Q: The target is a DUF1491 domain-containing protein from Alphaproteobacteria, with this sequence: MLHELKTEIWVGALIARAQIAGASAYVVKKGDLDVGSVIVKTASLNCPAELLVPSRNMSGDVIFVRFEPNQRLDGSVERSREFAIDQYIQKRIAQDRDLWVVEIEDKHGRNFLIEPVE

The starting minibinder, our first reference, is: HMKRIRLYLIVLAAFAERAEIQFENIKAAGGGASKQQYRDFAEPVRLYNMAAEQFRDYLEEIANQ

The predicted pose of the binder on its target:
């Protein structure tokens, strides 16, 4: 991920913003300190789970997009959105040693990203 | 340049606020703070220093253009 900040600093700031607001945030998987990419899971009792994945807009600016699981890919209709997200996360962890995974638990479902979410 | 400068300021402010919260946690322990509480306090300070160093380097790059 080509953030303006080293990845460790960027992740630390995200976690700090979440914690200041009273949310829980933690690193599920630590990646490359300087250039690792980051995916962010949000979950709570009151809000559906989301996974936010980095991308770029038409201008080349970093944004995040919501992962949209195909509910029928594994043939299951009754599986939760969170299960599909967690499956994808494990696949990404296995594929990319430099990847960071951050989980945020906020009662309002906030992600605390300063980058645009589309 | 201004968006990146603002980013550094936001980041430094967040780490400073986390450090103040950790100070209050230590104070609340009344002399009984654990090793882990001091490590938790040290982490936002460490991240602050790293961000400040990167910010200073960026400002020097601008100044030398």
């Amino acid at each position: 991920m080509l953030h303006e900040l080293k990845t460790e600093i960027w992740v630390g700031a995200l976690i700090a913003r979440a914690q200041i607001a009273g949310a829980s945030a933690y690193v599920v998987k630590k990646g490359d300190l300087d250039v690792g990419s980051v995916i962010v899971k949000t979950a709570s009792l009151n809000c559906p789970a989301e996974l936010l994945v980095p991308s770029r807009n038409m201008s080349g600016d970093v944004i995040f997009v919501r992962f949209e699981p195909n509910q029928r890919l594994d043939g299951s209709v009754e599986r939760s959105r969170e299960f599909a997200i967690d499956q994808y996360i494990q696949k990404r962890i296995a594929q990319d040693r430099d990847l960071w995974v951050v989980e945020i638990e906020d009662k309002h479902g906030r992600n605390f990203l300063i980058e645009p979410v589309e | 340049h201004m968006k990146r400068i603002r980013l550094y300021l936001i980041v430094l402010a967040a780490f400073a606020e986390r450090a103040e919260i950790q100070f209050e946690n230590i104070k609340a322990a009344g002399g009984g703070a654990s090793k882990q509480q001091y490590r938790d306090f040290a982490e936002p300070v460490r991240l602050y220093n790293m961000a400040a160093e990167q910010f200073r380097d960026y400002l020097e790059e601008i100044a030398n253009q």

A: All structures and binding outcomes here are computed, and none is measured.

Q: What's the verdict on the binder replacement E17D?

A: Unfavourable, with weaker predicted binding, so it is dropped. Both side chains touch target I20, but binder R18 loses contact with target A16. Aspartate is a poorer helix former, which may unsettle this part of the first helix.

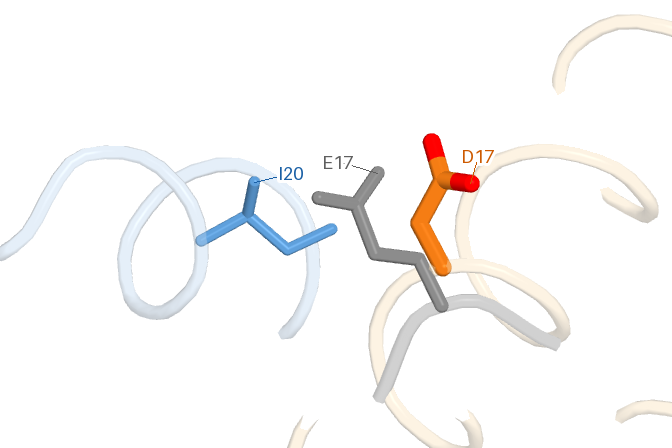
E17D beside target I20, with the old side chain gray, the new one orange and target residues blue. Throughout, dashed lines are the polar contacts of just the one model drawn; the text follows the consensus of the predictions, so the two can differ.

Q: Is complex formation favoured or disfavoured by R18L?

A: Favoured in the prediction, and this becomes the reference. Arginine lies against target A16, Q19 and I20, hydrogen bonding to Q19. Leucine keeps only A16 and I20, a nonpolar patch that probably suits it better than a charged residue.

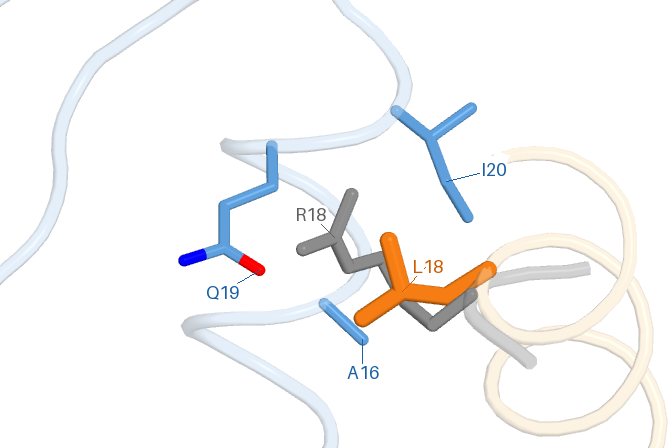
R18L with target A16, Q19 and I20.

Q: Is binding preserved in the L47G variant?

A: Yes, essentially preserved in the model, and the reference stands. This second-helix leucine only grazes target E8 and G12, so glycine may have little to lose here. Elsewhere, binder K3 gains a salt bridge to target D61, while binder F15 loses target I9.

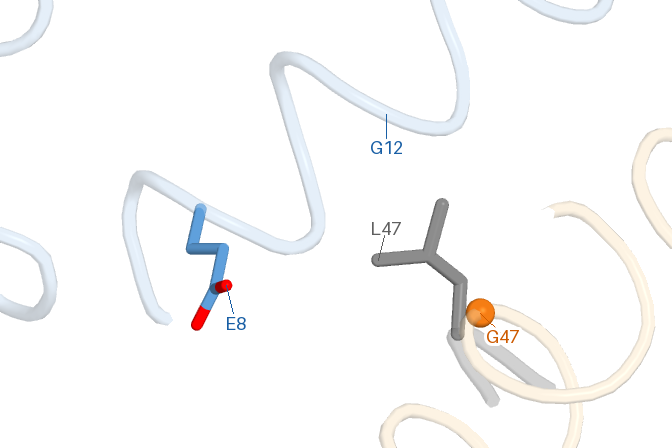
L47G with target E8 and G12.

Q: Describe the change in predicted affinity from Q54H.

A: It holds steady, so Q54 stays. Glutamine, in the second helix, touches target L5 and hydrogen bonds to the backbone of target E4 and K6. Histidine instead rests against target K6 and I9, apparently an even trade.

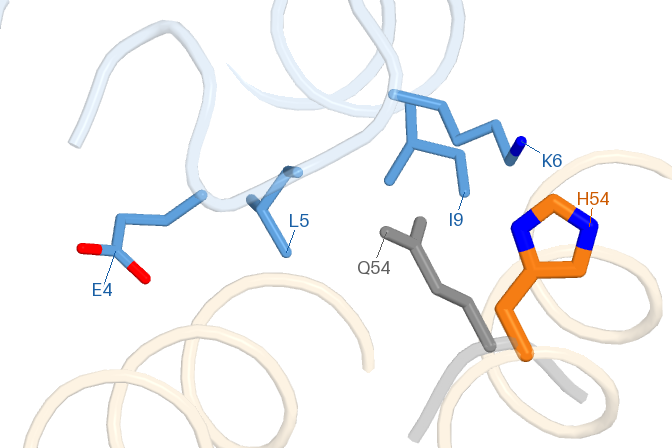
Q54H with target E4, L5, K6 and I9.

Q: Is E17P something I'd regret ordering?

A: Probably; predicted binding gets much worse, and it is discarded. Proline still touches target I20, but binder L18 no longer does. Lacking a backbone amide hydrogen, proline likely distorts the helix.

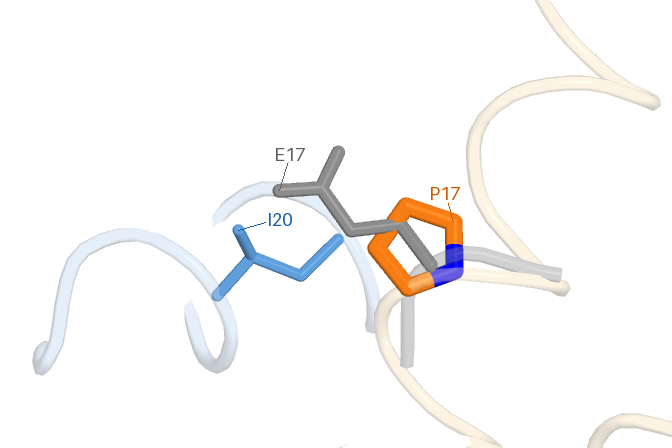
E17P beside target I20.

Q: Does E17R help or hurt?

A: Neither, in the prediction, so E17 remains. Arginine keeps the contact with target I20 despite reversing the charge. A long, helix-friendly side chain seems to matter more here than charge.

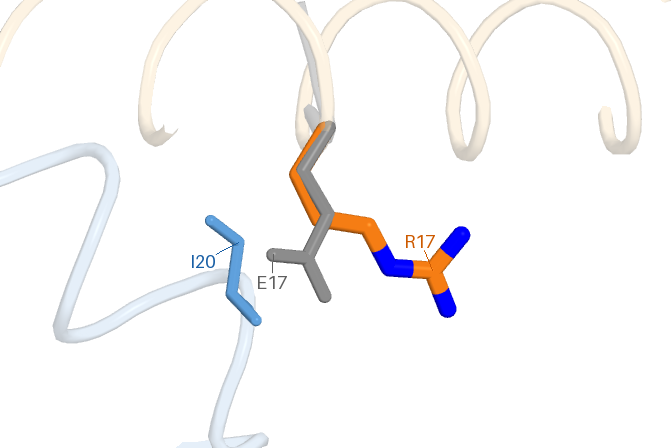
E17R beside target I20.

Q: What's the verdict on F15M?

A: Strongly unfavourable, with far weaker predicted binding, so F15 stays. Its ring, on the first helix, covers I9, G12, A13 and A16 on a target helix. Methionine retains only G12 and A13. Those small residues plausibly leave a shallow hollow that a flat ring fills better than a flexible chain.

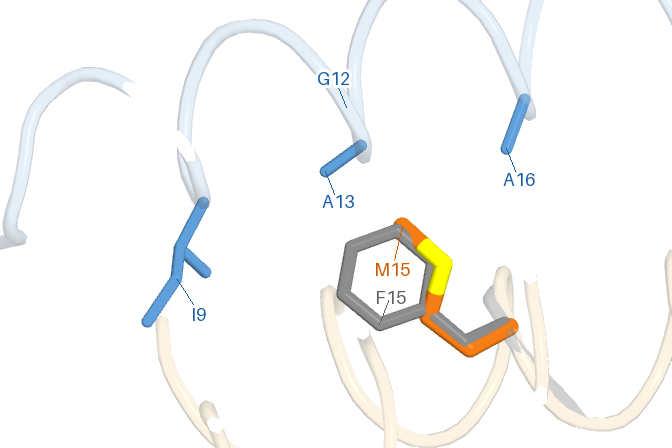
F15M with target I9, G12, A13 and A16.

Q: Is complex formation favoured or disfavoured by P44T?

A: Favoured, the model says, giving a new reference. Neither residue makes lasting contact with the target, but binder L47 now settles against target E8, and binder E43 comes near that same acid. Removing proline may let the second helix sit better.

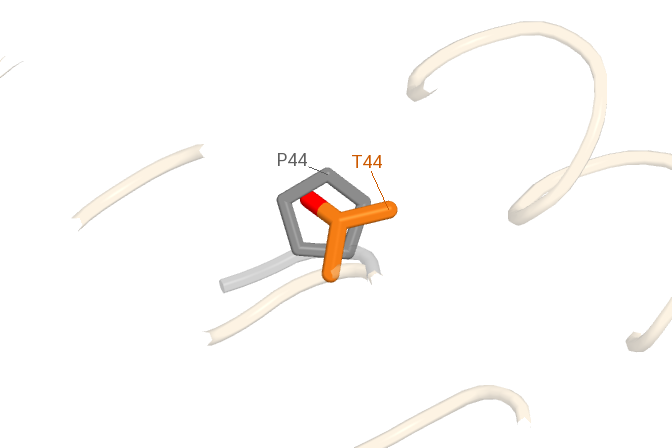
P44T, with no target residue close enough to be drawn.

Q: Is binding preserved with R46A and M50I together?

A: No, predicted binding is greatly reduced, and neither is kept. Alanine loses the salt bridge from R46 to target E8, while isoleucine touches target I9 as methionine does. Binder Q54 also loses its hold on target E4 and L5. The missing salt bridge is a plausible cause, but this step cannot separate the replacements.

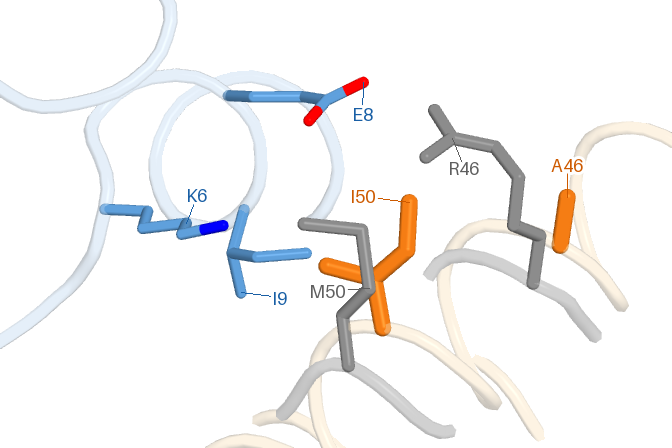
R46A and M50I with target K6, E8 and I9.

Q: Describe the change in predicted affinity from Q54E.

A: It holds steady, as does the reference. Glutamate gives up target L5 and the backbone hydrogen bonds, but touches target K6 and I9 and forms a salt bridge with K6. The new charge pair may simply offset the losses.

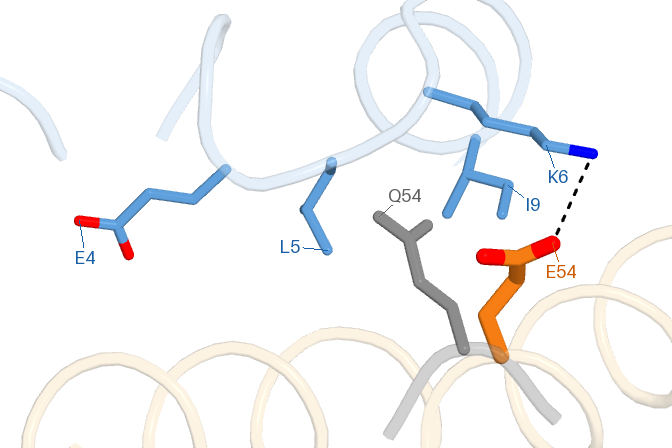
Q54E with target E4, L5, K6 and I9.

Q: Would I regret ordering K3Q?

A: Not really; predicted binding is unchanged, and K3 stays. Neither side chain, at the start of the first helix, engages the target steadily in this comparison. Binder L7 shifts from target L5 to H3 at no apparent cost.

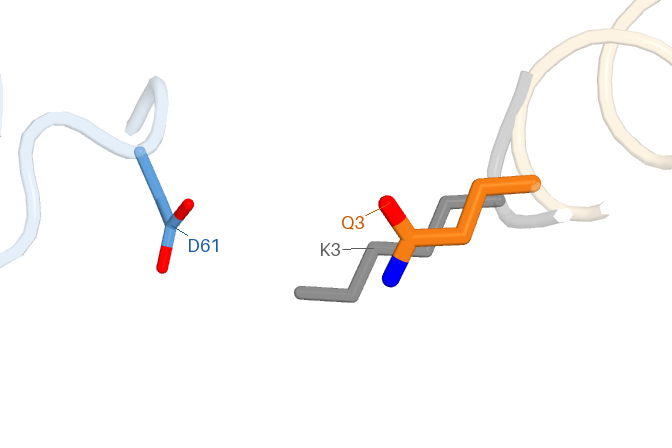
K3Q near target D61.

Q: Does E17R help or hurt now that the reference carries T44?

A: Neither, so it is not adopted. Modelled binding is level and both residues touch target I20, again suggesting that charge matters little here.

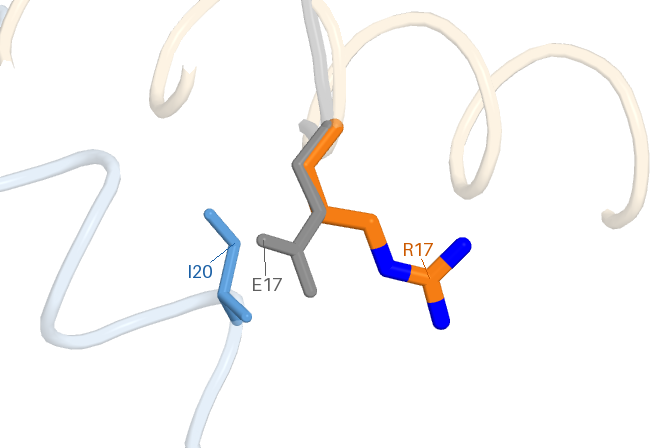
E17R next to target I20.

Q: What's the verdict on V11L with R46F?

A: Unfavourable, with weaker predicted binding, so both are dropped. Leucine, in the first helix, keeps valine's contact with target A13 and adds target L5. Phenylalanine merely brushes target E8, without arginine's salt bridge. Both variants lacking R46 fare worse, which suggests that bridge matters, though neither isolates it.

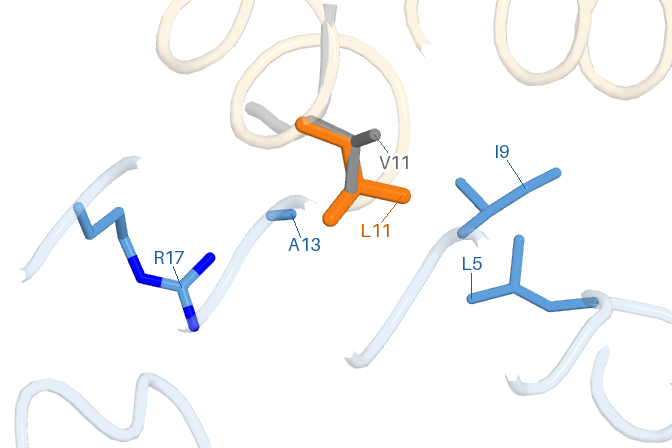
V11L with target L5, I9, A13 and R17.

Q: Is complex formation favoured or disfavoured by E43N?

A: Neither; predicted formation is unaffected, and E43 stays. Asparagine removes a negative charge near target E8 and makes no lasting contact itself. Any repulsion there seems to cost little.

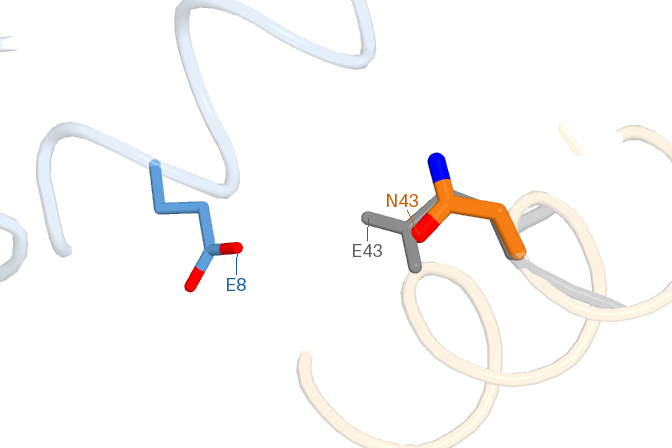
E43N near target E8.

Q: Is binding preserved in the L47A variant?

A: No, it falls sharply in the prediction, so L47 stays. Leucine now rests against target E8, which alanine cannot reach. The tolerated L47G comes before P44T, when leucine only grazes the target, so this position's importance may depend on how the second helix sits.

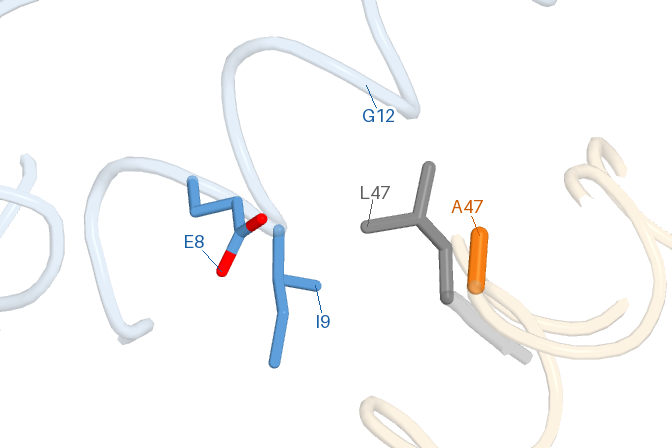
L47A with target E8, I9 and G12.

Q: Describe the change in predicted affinity from L7I with A19G.

A: It rises, and both enter the reference. In the first helix, isoleucine trades leucine's contact with target L5 for target H3 and I114, both in loops. Binder position 19 has no lasting target contact either way. Isoleucine may fit those loops better, but neither replacement can be credited alone.

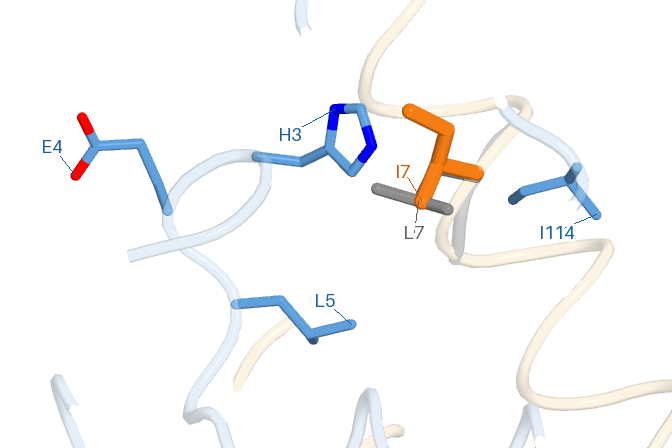
L7I with target H3, E4, L5 and I114.

Q: Is F15W something I'd regret ordering?

A: Probably; predicted binding gets far worse, and it is set aside. Tryptophan keeps target G12 and A13 but loses I9 and A16, and binder L18 leaves target I20. The larger ring may be too bulky to seat properly.

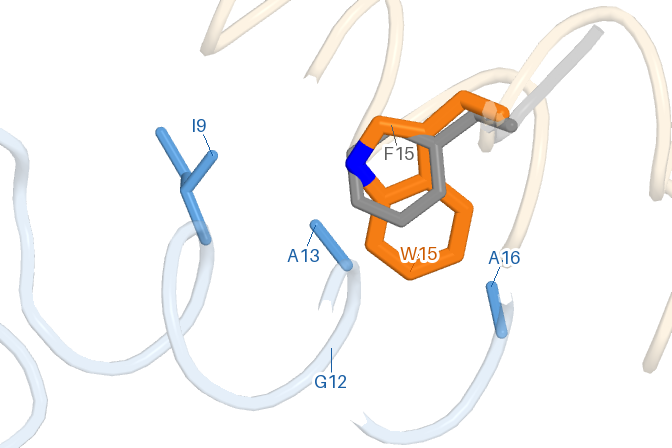
F15W with target I9, G12, A13 and A16.

Q: Does F15G help or hurt?

A: It hurts predicted binding badly, so F15 remains. Glycine loses all of the ring's contacts with target I9, G12, A13 and A16. Together with methionine and tryptophan, this suggests the site needs phenylalanine's particular size and shape.

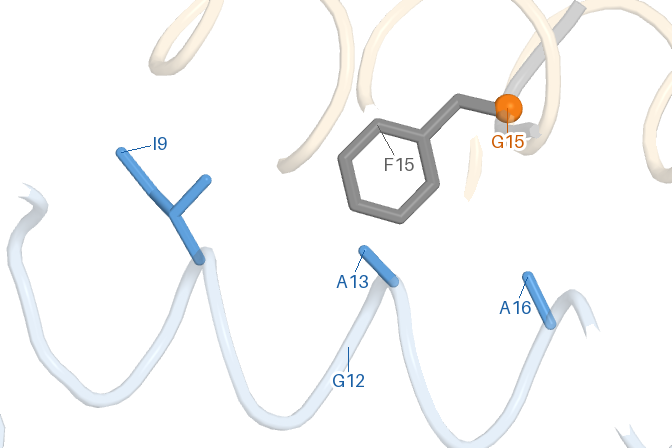
F15G with target I9, G12, A13 and A16.

Q: What's the verdict on I7Y with Q54E?

A: Strongly unfavourable for predicted binding, and neither is kept. Tyrosine leaves target H3, keeps I114, reaches L5 and W10, and hydrogen bonds to W10. Glutamate swaps the backbone hydrogen bonds and target L5 for K6 and I9, this time without a salt bridge. Binder I10, F15 and L47 lose target I114, I9 and E8, respectively. Since Q54E alone is neutral on an earlier reference, tyrosine's bulk is the likelier cause.

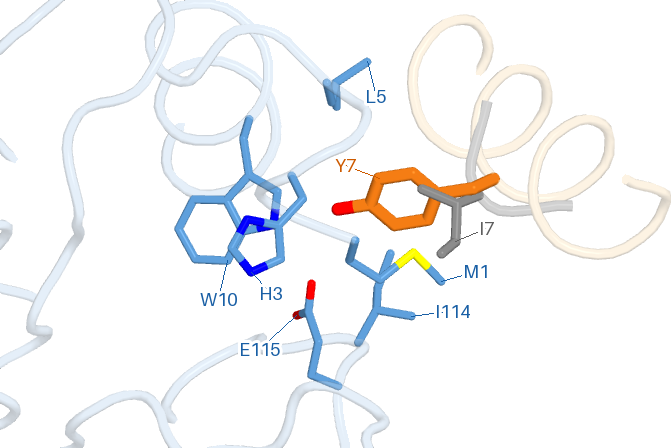
I7Y with target H3, L5, W10 and I114.

Q: Which design is best overall?

A: The one carrying L7I, R18L, A19G and P44T. It is predicted to bind far better than the start, with a confidently modelled interface: HMKRIRIYLIVLAAFAELGEIQFENIKAAGGGASKQQYRDFAETVRLYNMAAEQFRDYLEEIANQ

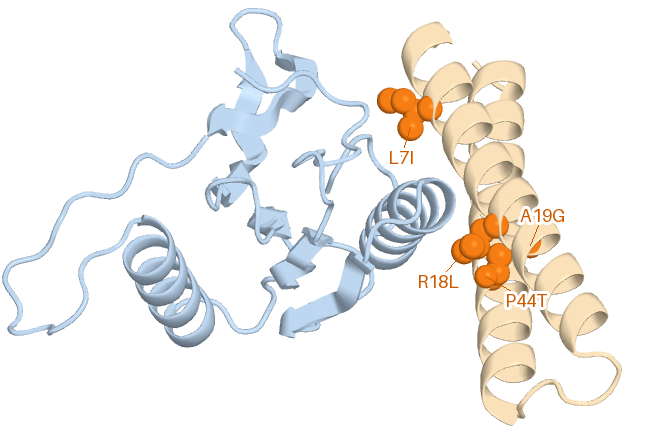
The final complex, with the target pale blue, the binder pale orange and side chains that differ from the start as orange spheres.

Q: What does this target want from a binder?

A: The predictions favour nonpolar coverage of its helix, centred on binder F15 over target I9, G12, A13 and A16. Leucine suits binder position 18, against target A16 and I20. Binder I7, adopted together with G19, joins binder I10 at target I114. On the second helix, the predictions favour threonine over proline at 44 and, with it, leucine at 47. They also support keeping R46 paired with target E8 and M50 against target I9, though neither is tested alone.

Binder positions 3, 43 and 54 tolerate the polar alternatives tried, and 17 accepts long side chains of either charge. The predictions argue against aspartate or proline at 17, shrinking or enlarging F15, trimming L47 once it meets the target, and probably a bulky ring at 7.